Designing a nanobody against a SiaC family protein

The target is a SiaC family regulatory phosphoprotein domain-containing protein from Cytophagales.

Target sequence: MILKPLQFKEEYEYTPLVILNAEEGTFKMKGDVLPDDQTFCDSILDWLTEYVKKPNPFTTFRFYLHYINEEGGKLIINIIKILKVLPNMTIEWYHHVDDEDLKEYGEELSEELDIPFKYLPVSEYY

Starting nanobody, numbered sequentially along the chain: QVQLQESGGGLVQAGGSLRLSCAASGNIVSKNSMGWYRQAPGKEREFVAGIASIYTILADSVKGRFTISRDNAKNTVYLQMNSLKPEDTAVYYCAAFVFRERKQYWGQGTQVTVSS

Modelled complex:
Amino acid sequence: MILKPLQFKEEYEYTPLVILNAEEGTFKMKGDVLPDDQTFCDSILDWLTEYVKKPNPFTTFRFYLHYINEEGGKLIINIIKILKVLPNMTIEWYHHVDDEDLKEYGEELSEELDIPFKYLPVSEYY
Amino acid sequence: QVQLQESGGGLVQAGGSLRLSCAASGNIVSKNSMGWYRQAPGKEREFVAGIASIYTILADSVKGRFTISRDNAKNTVYLQMNSLKPEDTAVYYCAAFVFRERKQYWGQGTQVTVSS
Repeated sequence: MILKPLQFKEEYEYTPLVILNAEEGTFKMKGDVLPDDQTFCDSILDWLTEYVKKPNPFTTFRFYLHYINEEGGKLIINIIKILKVLPNMTIEWYHHVDDEDLKEYGEELSEELDIPFKYLPVSEYY
Repeated sequence: QVQLQESGGGLVQAGGSLRLSCAASGNIVSKNSMGWYRQAPGKEREFVAGIASIYTILADSVKGRFTISRDNAKNTVYLQMNSLKPEDTAVYYCAAFVFRERKQYWGQGTQVTVSS
């Protein structure tokens, strides 16, 4: 079965931009992560669970996060845990240069999950 | 243990204003996701506003009327509520998602009642 790309547009209040494309192997999550819809989270996690069965040779997940609540934090951790099984997987952790606390959160996740992150400071608001 | 204490609720006429405060134990307000939720009788708790680092977010239902801010030195978050409507009547809860603990904390809530 061909795994179709999954895309969520950035919702005004609650959910980030999400782009998952198995053919490209480059995934993105950007914005505020306050999921209150279990369907949103389940769609992403189910898609990734299928993806790791026949992955792209190289996988990159790019996170550029703003406001994160507890459910958002759980989603992020579960995404990374699913992808951790892949041999050629990179986590790119973008953060605004003024957002040292987001960078530190990434460093704490990287240590706990035992996965190196690539940190990319940016100076533009998105 | 993080403790959050809301204050500033009360009875106000429609069109009026209130300012809610959330005092946090510990030095957490500057470093984490701070927010406000509300729950009206018979309804589920809903997000109202949040502040984290350089980012703020407001629910659609309160944009243009509410603002969120913080005073890091006082370890306190504020919700300024203007142009209040009867449908804003609810118990308002302060929330903190503490990144290092990966845990969300809640206050006990403060009642806001908007009379028509």

All structures and binding outcomes here are computed predictions, and none comes from an experiment.

The binder's Ser53, in CDR2, hydrogen-bonds to the target's Asp99. What does S53I do?

Prediction: It ranks far worse than the starting design, which remains the current lead. Isoleucine rests against Asp99 without the hydrogen bond, and its branching next to the backbone may fit this loop poorly.

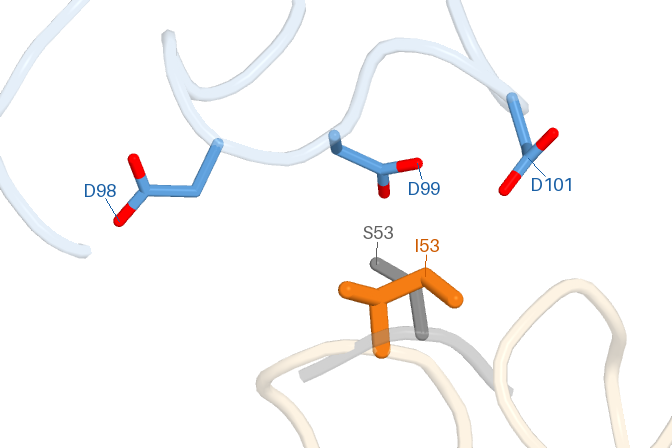
S53I near target Asp98, Asp99 and Asp101, with the old side chain gray, the new one orange and target residues blue. The close-ups each come from a single predicted structure, whose polar contacts are dashed; the description keeps to bonds found in a majority of the models.

Ala59 in CDR2 only grazes the target's Glu13 and Tyr14. How does A59N fare?

Prediction: The substitution is predicted to be neutral and is not kept. Asparagine finds no lasting contact, suggesting that this position contributes little.

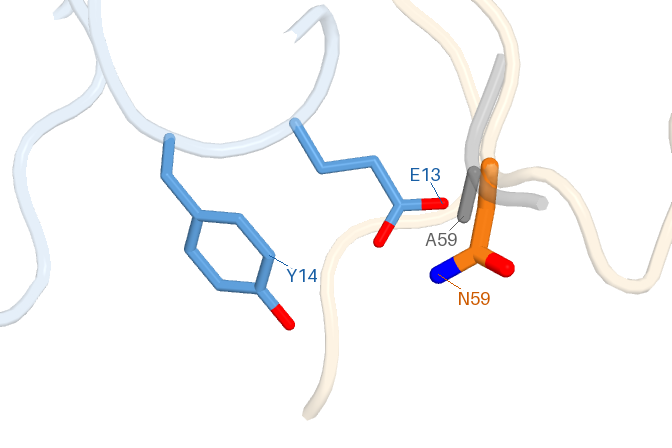
A59N beside target Glu13 and Tyr14.

The binder's Tyr55, also in CDR2, lies against target His66. What follows from Y55Q?

Prediction: Predicted affinity falls, so tyrosine stays. Glutamine still touches His66 and adds a hydrogen bond to it, which apparently cannot replace the broad surface of an aromatic ring.

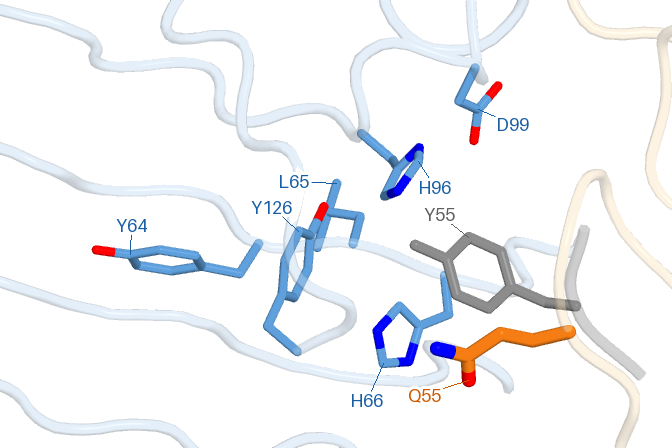
Y55Q with target His66 and its surroundings.

In CDR3, Phe99 sits against the target's Tyr105. What happens when F99Y adds a hydroxyl?

Prediction: This design ranks better and becomes the current lead. The ring still meets Tyr105, and binder Ser53 settles against target Asp99. The hydroxyl may suit the acidic surroundings, though the contacts do not clearly explain the gain.

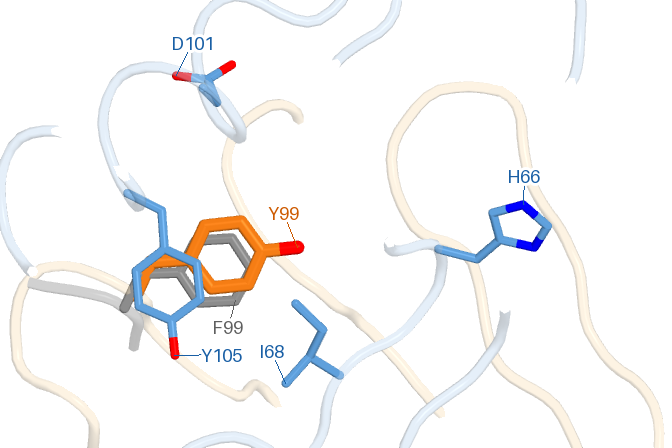
F99Y among target His66, Ile68, Asp101 and Tyr105.

Lys31 in CDR1 forms a salt bridge with target Asp101, while Phe97 in CDR3 covers target Ile68, Asn69 and Glu70. How does K31R+F97W compare?

Prediction: The pair comes out behind in the prediction and is dropped. Arginine loses the salt bridge and hardly reaches Asp101. Tryptophan trades Ile68 for target Gly73, and binder Gln104 loses its hydrogen bond to the Glu70 backbone. Either substitution could be responsible.

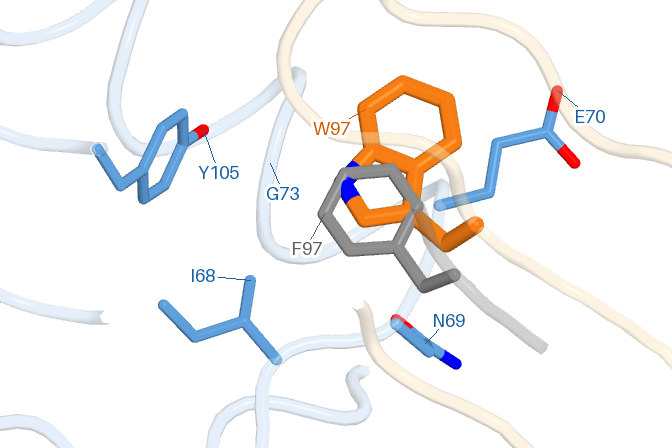
F97W with target Ile68, Asn69, Glu70, Gly73 and Tyr105.

Ala52 in CDR2 touches target Tyr67, and the binder's Tyr99 touches target Tyr105. What comes of placing charges at both with A52R+Y99E?

Prediction: Predicted affinity falls sharply, and neither is kept. Arginine reaches target Tyr67 and Leu102 and forms a salt bridge with Asp99, while glutamate stays against Tyr105. Losing a ring and putting an acid near target Asp101 may outweigh that bridge, but this round cannot separate the two substitutions.

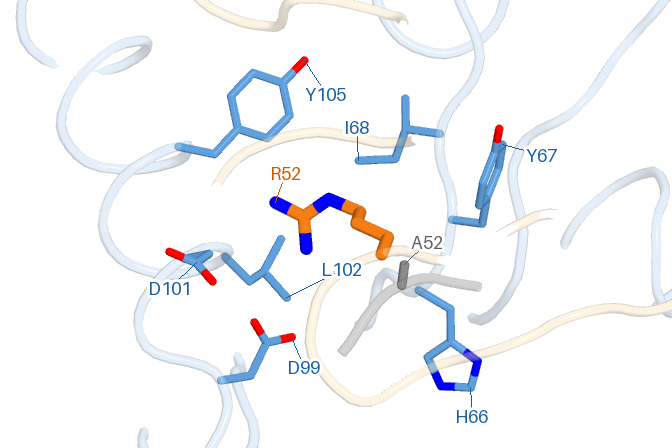
A52R amid target residues including Tyr67, Asp99 and Leu102.

Ser33 in CDR1 nestles against target Tyr67 and hydrogen-bonds to the backbone of Ile68. What is the effect of S33M?

Prediction: It is predicted to be deleterious, and serine remains. Methionine touches both residues but gives up the hydrogen bond, probably leaving a polar backbone group without a partner.

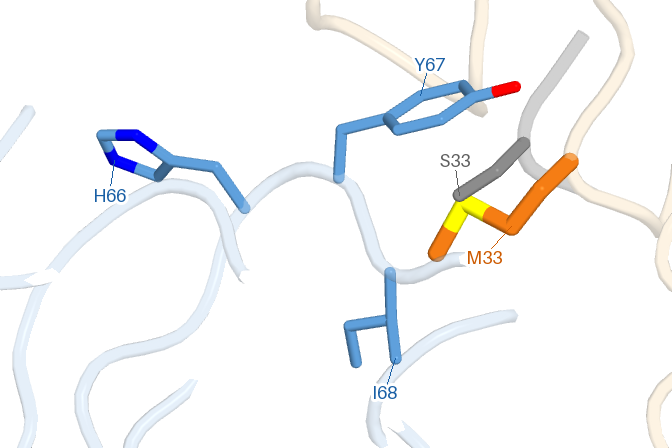
S33M beside target His66, Tyr67 and Ile68.

In CDR2, Ile51 just brushes target Tyr67, and Ser53 both touches and hydrogen-bonds to target Asp99. Where does I51M+S53L land?

Prediction: It comes out ahead in the prediction, and both substitutions join F99Y in the current lead. Methionine remains at the fringe of Tyr67, leucine leans on Asp99 without a hydrogen bond, and binder Ala52 loses contact with Tyr67. These contacts do not explain the gain. Leucine branches farther from the backbone and may fit where isoleucine did not, but neither substitution can be credited alone.

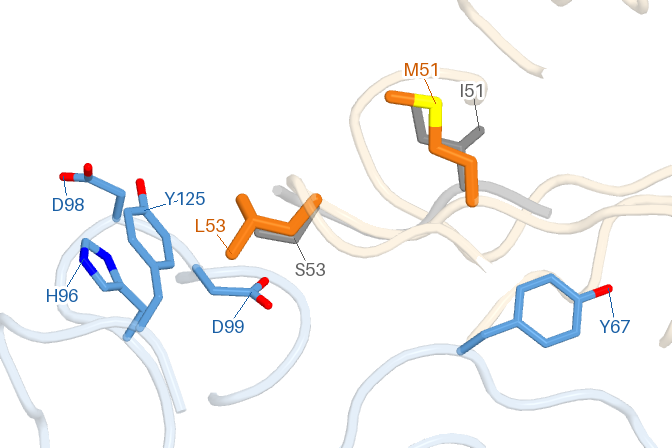
I51M+S53L with target residues including Tyr67 and Asp99.

Arg102 in CDR3 touches target Tyr105 and forms a salt bridge with Glu112. What does R102L bring?

Prediction: Predicted affinity rises, making this the current lead. Leucine lies along a target helix, against Tyr105, Glu108, Leu109 and Glu112. Nonpolar packing there is plausibly worth more than a salt bridge competing with water. Elsewhere, binder Met34, Ala52 and Ile57 gain contacts at target Tyr67 or Leu34, while binder Tyr55 leaves the target's C-terminal tyrosines and Arg100 loses its bridge to Glu108.

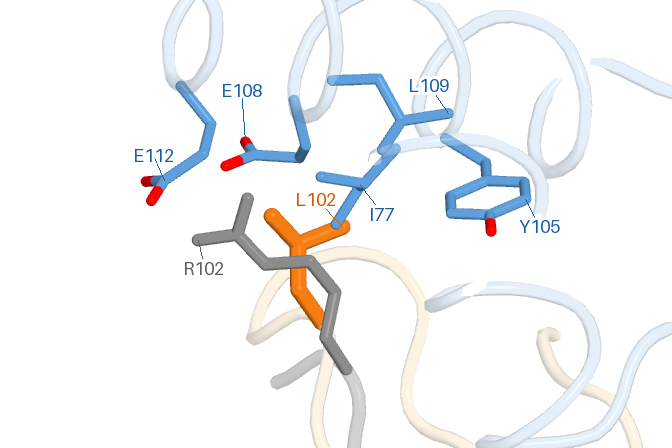
R102L with target Ile77, Tyr105, Glu108, Leu109 and Glu112.

Arg100 in CDR3 now forms a salt bridge with target Glu104. How does R100K, which keeps the charge, perform?

Prediction: It ranks about the same, and the current lead keeps arginine. Lysine only skims Glu104 and Glu108, so the bridge seems to matter little.

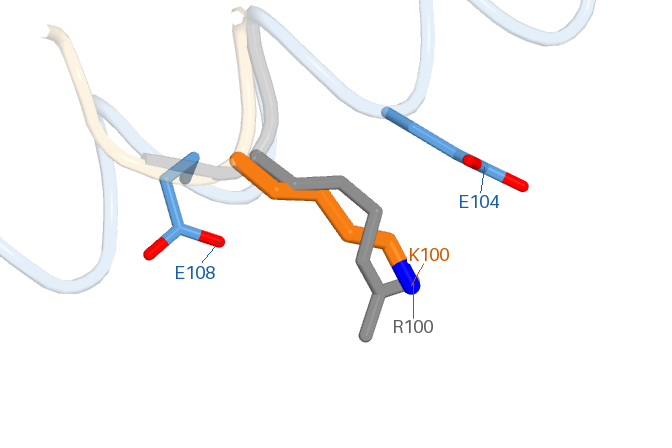
R100K near target Glu104 and Glu108.

The binder's Ser33 still touches target Tyr67 and bonds to the Ile68 backbone. What happens with S33V?

Prediction: The design ranks worse and is set aside. Valine keeps the Tyr67 contact but, like methionine, loses the hydrogen bond. Since two side chains of different sizes both fall short, serine's hydroxyl is probably what counts.

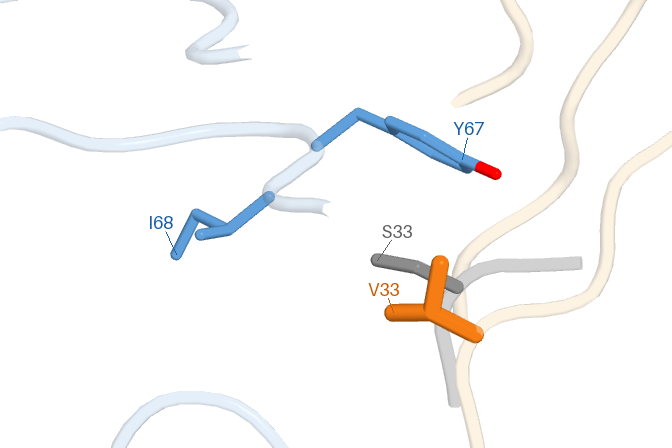
S33V beside target Tyr67 and Ile68.

In the current lead, Tyr99 rests on the target's Asp101 and Tyr105. What does Y99E do by itself?

Prediction: It is predicted to be severely damaging and is discarded. Glutamate retains only Tyr105, binder Lys31 loses its salt bridge to Asp101, and Ser33 loses its hydrogen bond to target Ile68. The likely causes are lost aromatic packing and repulsion from an already acidic surface.

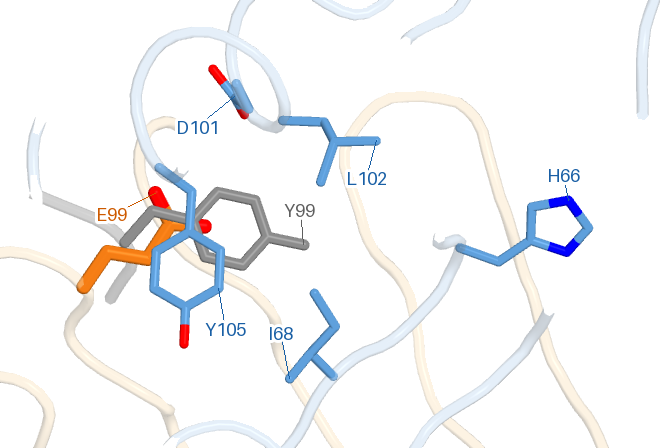
Y99E with target residues including Asp101 and Tyr105.

How does Y99W, a larger ring in place of the same tyrosine against target Asp101 and Tyr105, turn out?

Prediction: It comes out far behind in the prediction, so tyrosine stays. Tryptophan keeps both contacts and adds the target's Leu102, but binder Phe97 parts from Tyr105, Ala52 from Tyr67 and Ile57 from Leu34. The extra bulk may push the surrounding interface out of place.

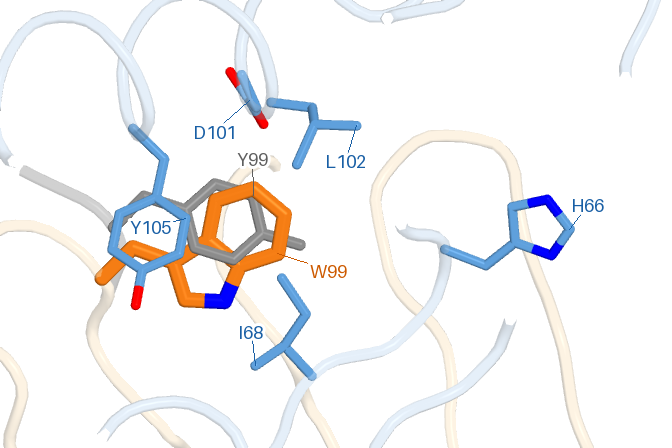
Y99W with target residues including Asp101, Leu102 and Tyr105.

The binder's Leu102 spans target Tyr105, Glu108, Leu109 and Glu112. What results from L102P?

Prediction: Predicted affinity falls steeply, and leucine is retained. Proline makes only glancing contact with Tyr105 and Glu112, and the backbone of binder Met34 loses its hydrogen bond to target Tyr67. Proline is probably too short to cover the helix and may also distort CDR3.

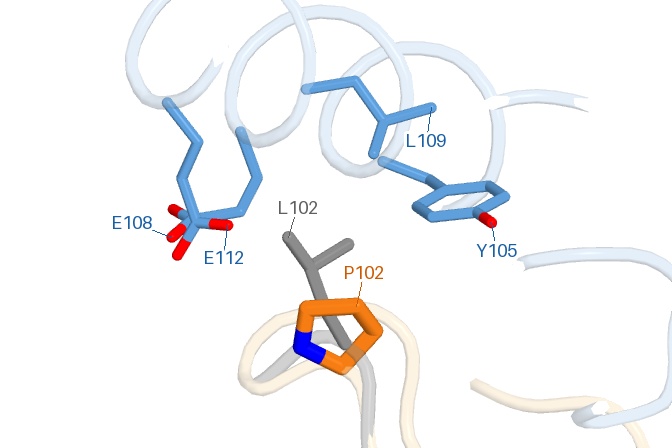
L102P with target Tyr105, Glu108, Leu109 and Glu112.

Gly35, at the end of CDR1, has only faint contact with target Tyr67. What does G35H change?

Prediction: It ranks far worse and is not adopted. Histidine hydrogen-bonds to Tyr67 and presses against both it and Asn69, so the contacts alone do not explain the loss. There may be too little room for a ring where glycine sat.

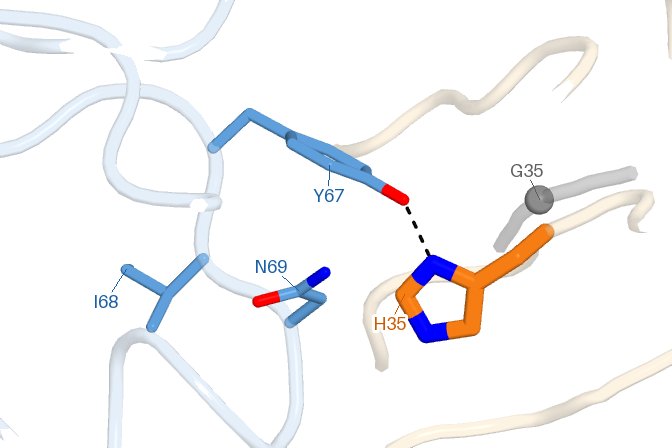
G35H beside target Tyr67, Ile68 and Asn69.

The best design overall carries I51M+S53L+F99Y+R102L. It ranks far better than the starting nanobody, and its interface is predicted with confidence.

Final sequence: QVQLQESGGGLVQAGGSLRLSCAASGNIVSKNSMGWYRQAPGKEREFVAGMALIYTILADSVKGRFTISRDNAKNTVYLQMNSLKPEDTAVYYCAAFVYRELKQYWGQGTQVTVSS

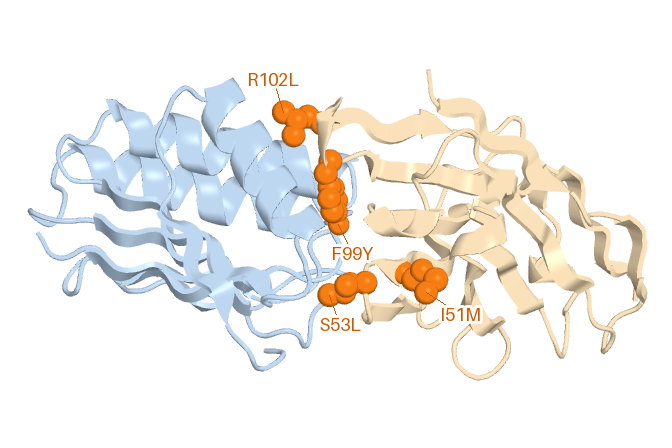
The whole final complex, with the target pale blue, the binder pale orange and the side chains changed by I51M+S53L+F99Y+R102L as orange spheres.

Against this target, the predictions favor a binder that holds both the stretch from Tyr67 to Glu70 and the helix bearing Tyr105. Binder Phe47, Ala52 and Ile57 surround Tyr67, while Ser33, Tyr37, Gln104 and the Met34 backbone supply hydrogen bonds along that stretch. Phe97 links it to the helix. Several of these positions were never varied, but Ser33 appears to need its hydroxyl, and Gly35 is preferred to histidine.

On the helix, the predictions favor tyrosine at binder position 99 and the nonpolar reach of leucine at 102. Binder Lys31 pairs with target Asp101, while position 100 accepts arginine or lysine. In CDR2, they favor an aromatic Tyr55 against target His66, and Met51 with Leu53 as a pair.

They argue against an acid or an oversized ring at binder position 99, proline at 102, isoleucine at 53, nonpolar replacements at 33 and the pair K31R+F97W. Acidic as this surface is, the modelled gains seem to come from fit, and none comes from adding positive charge.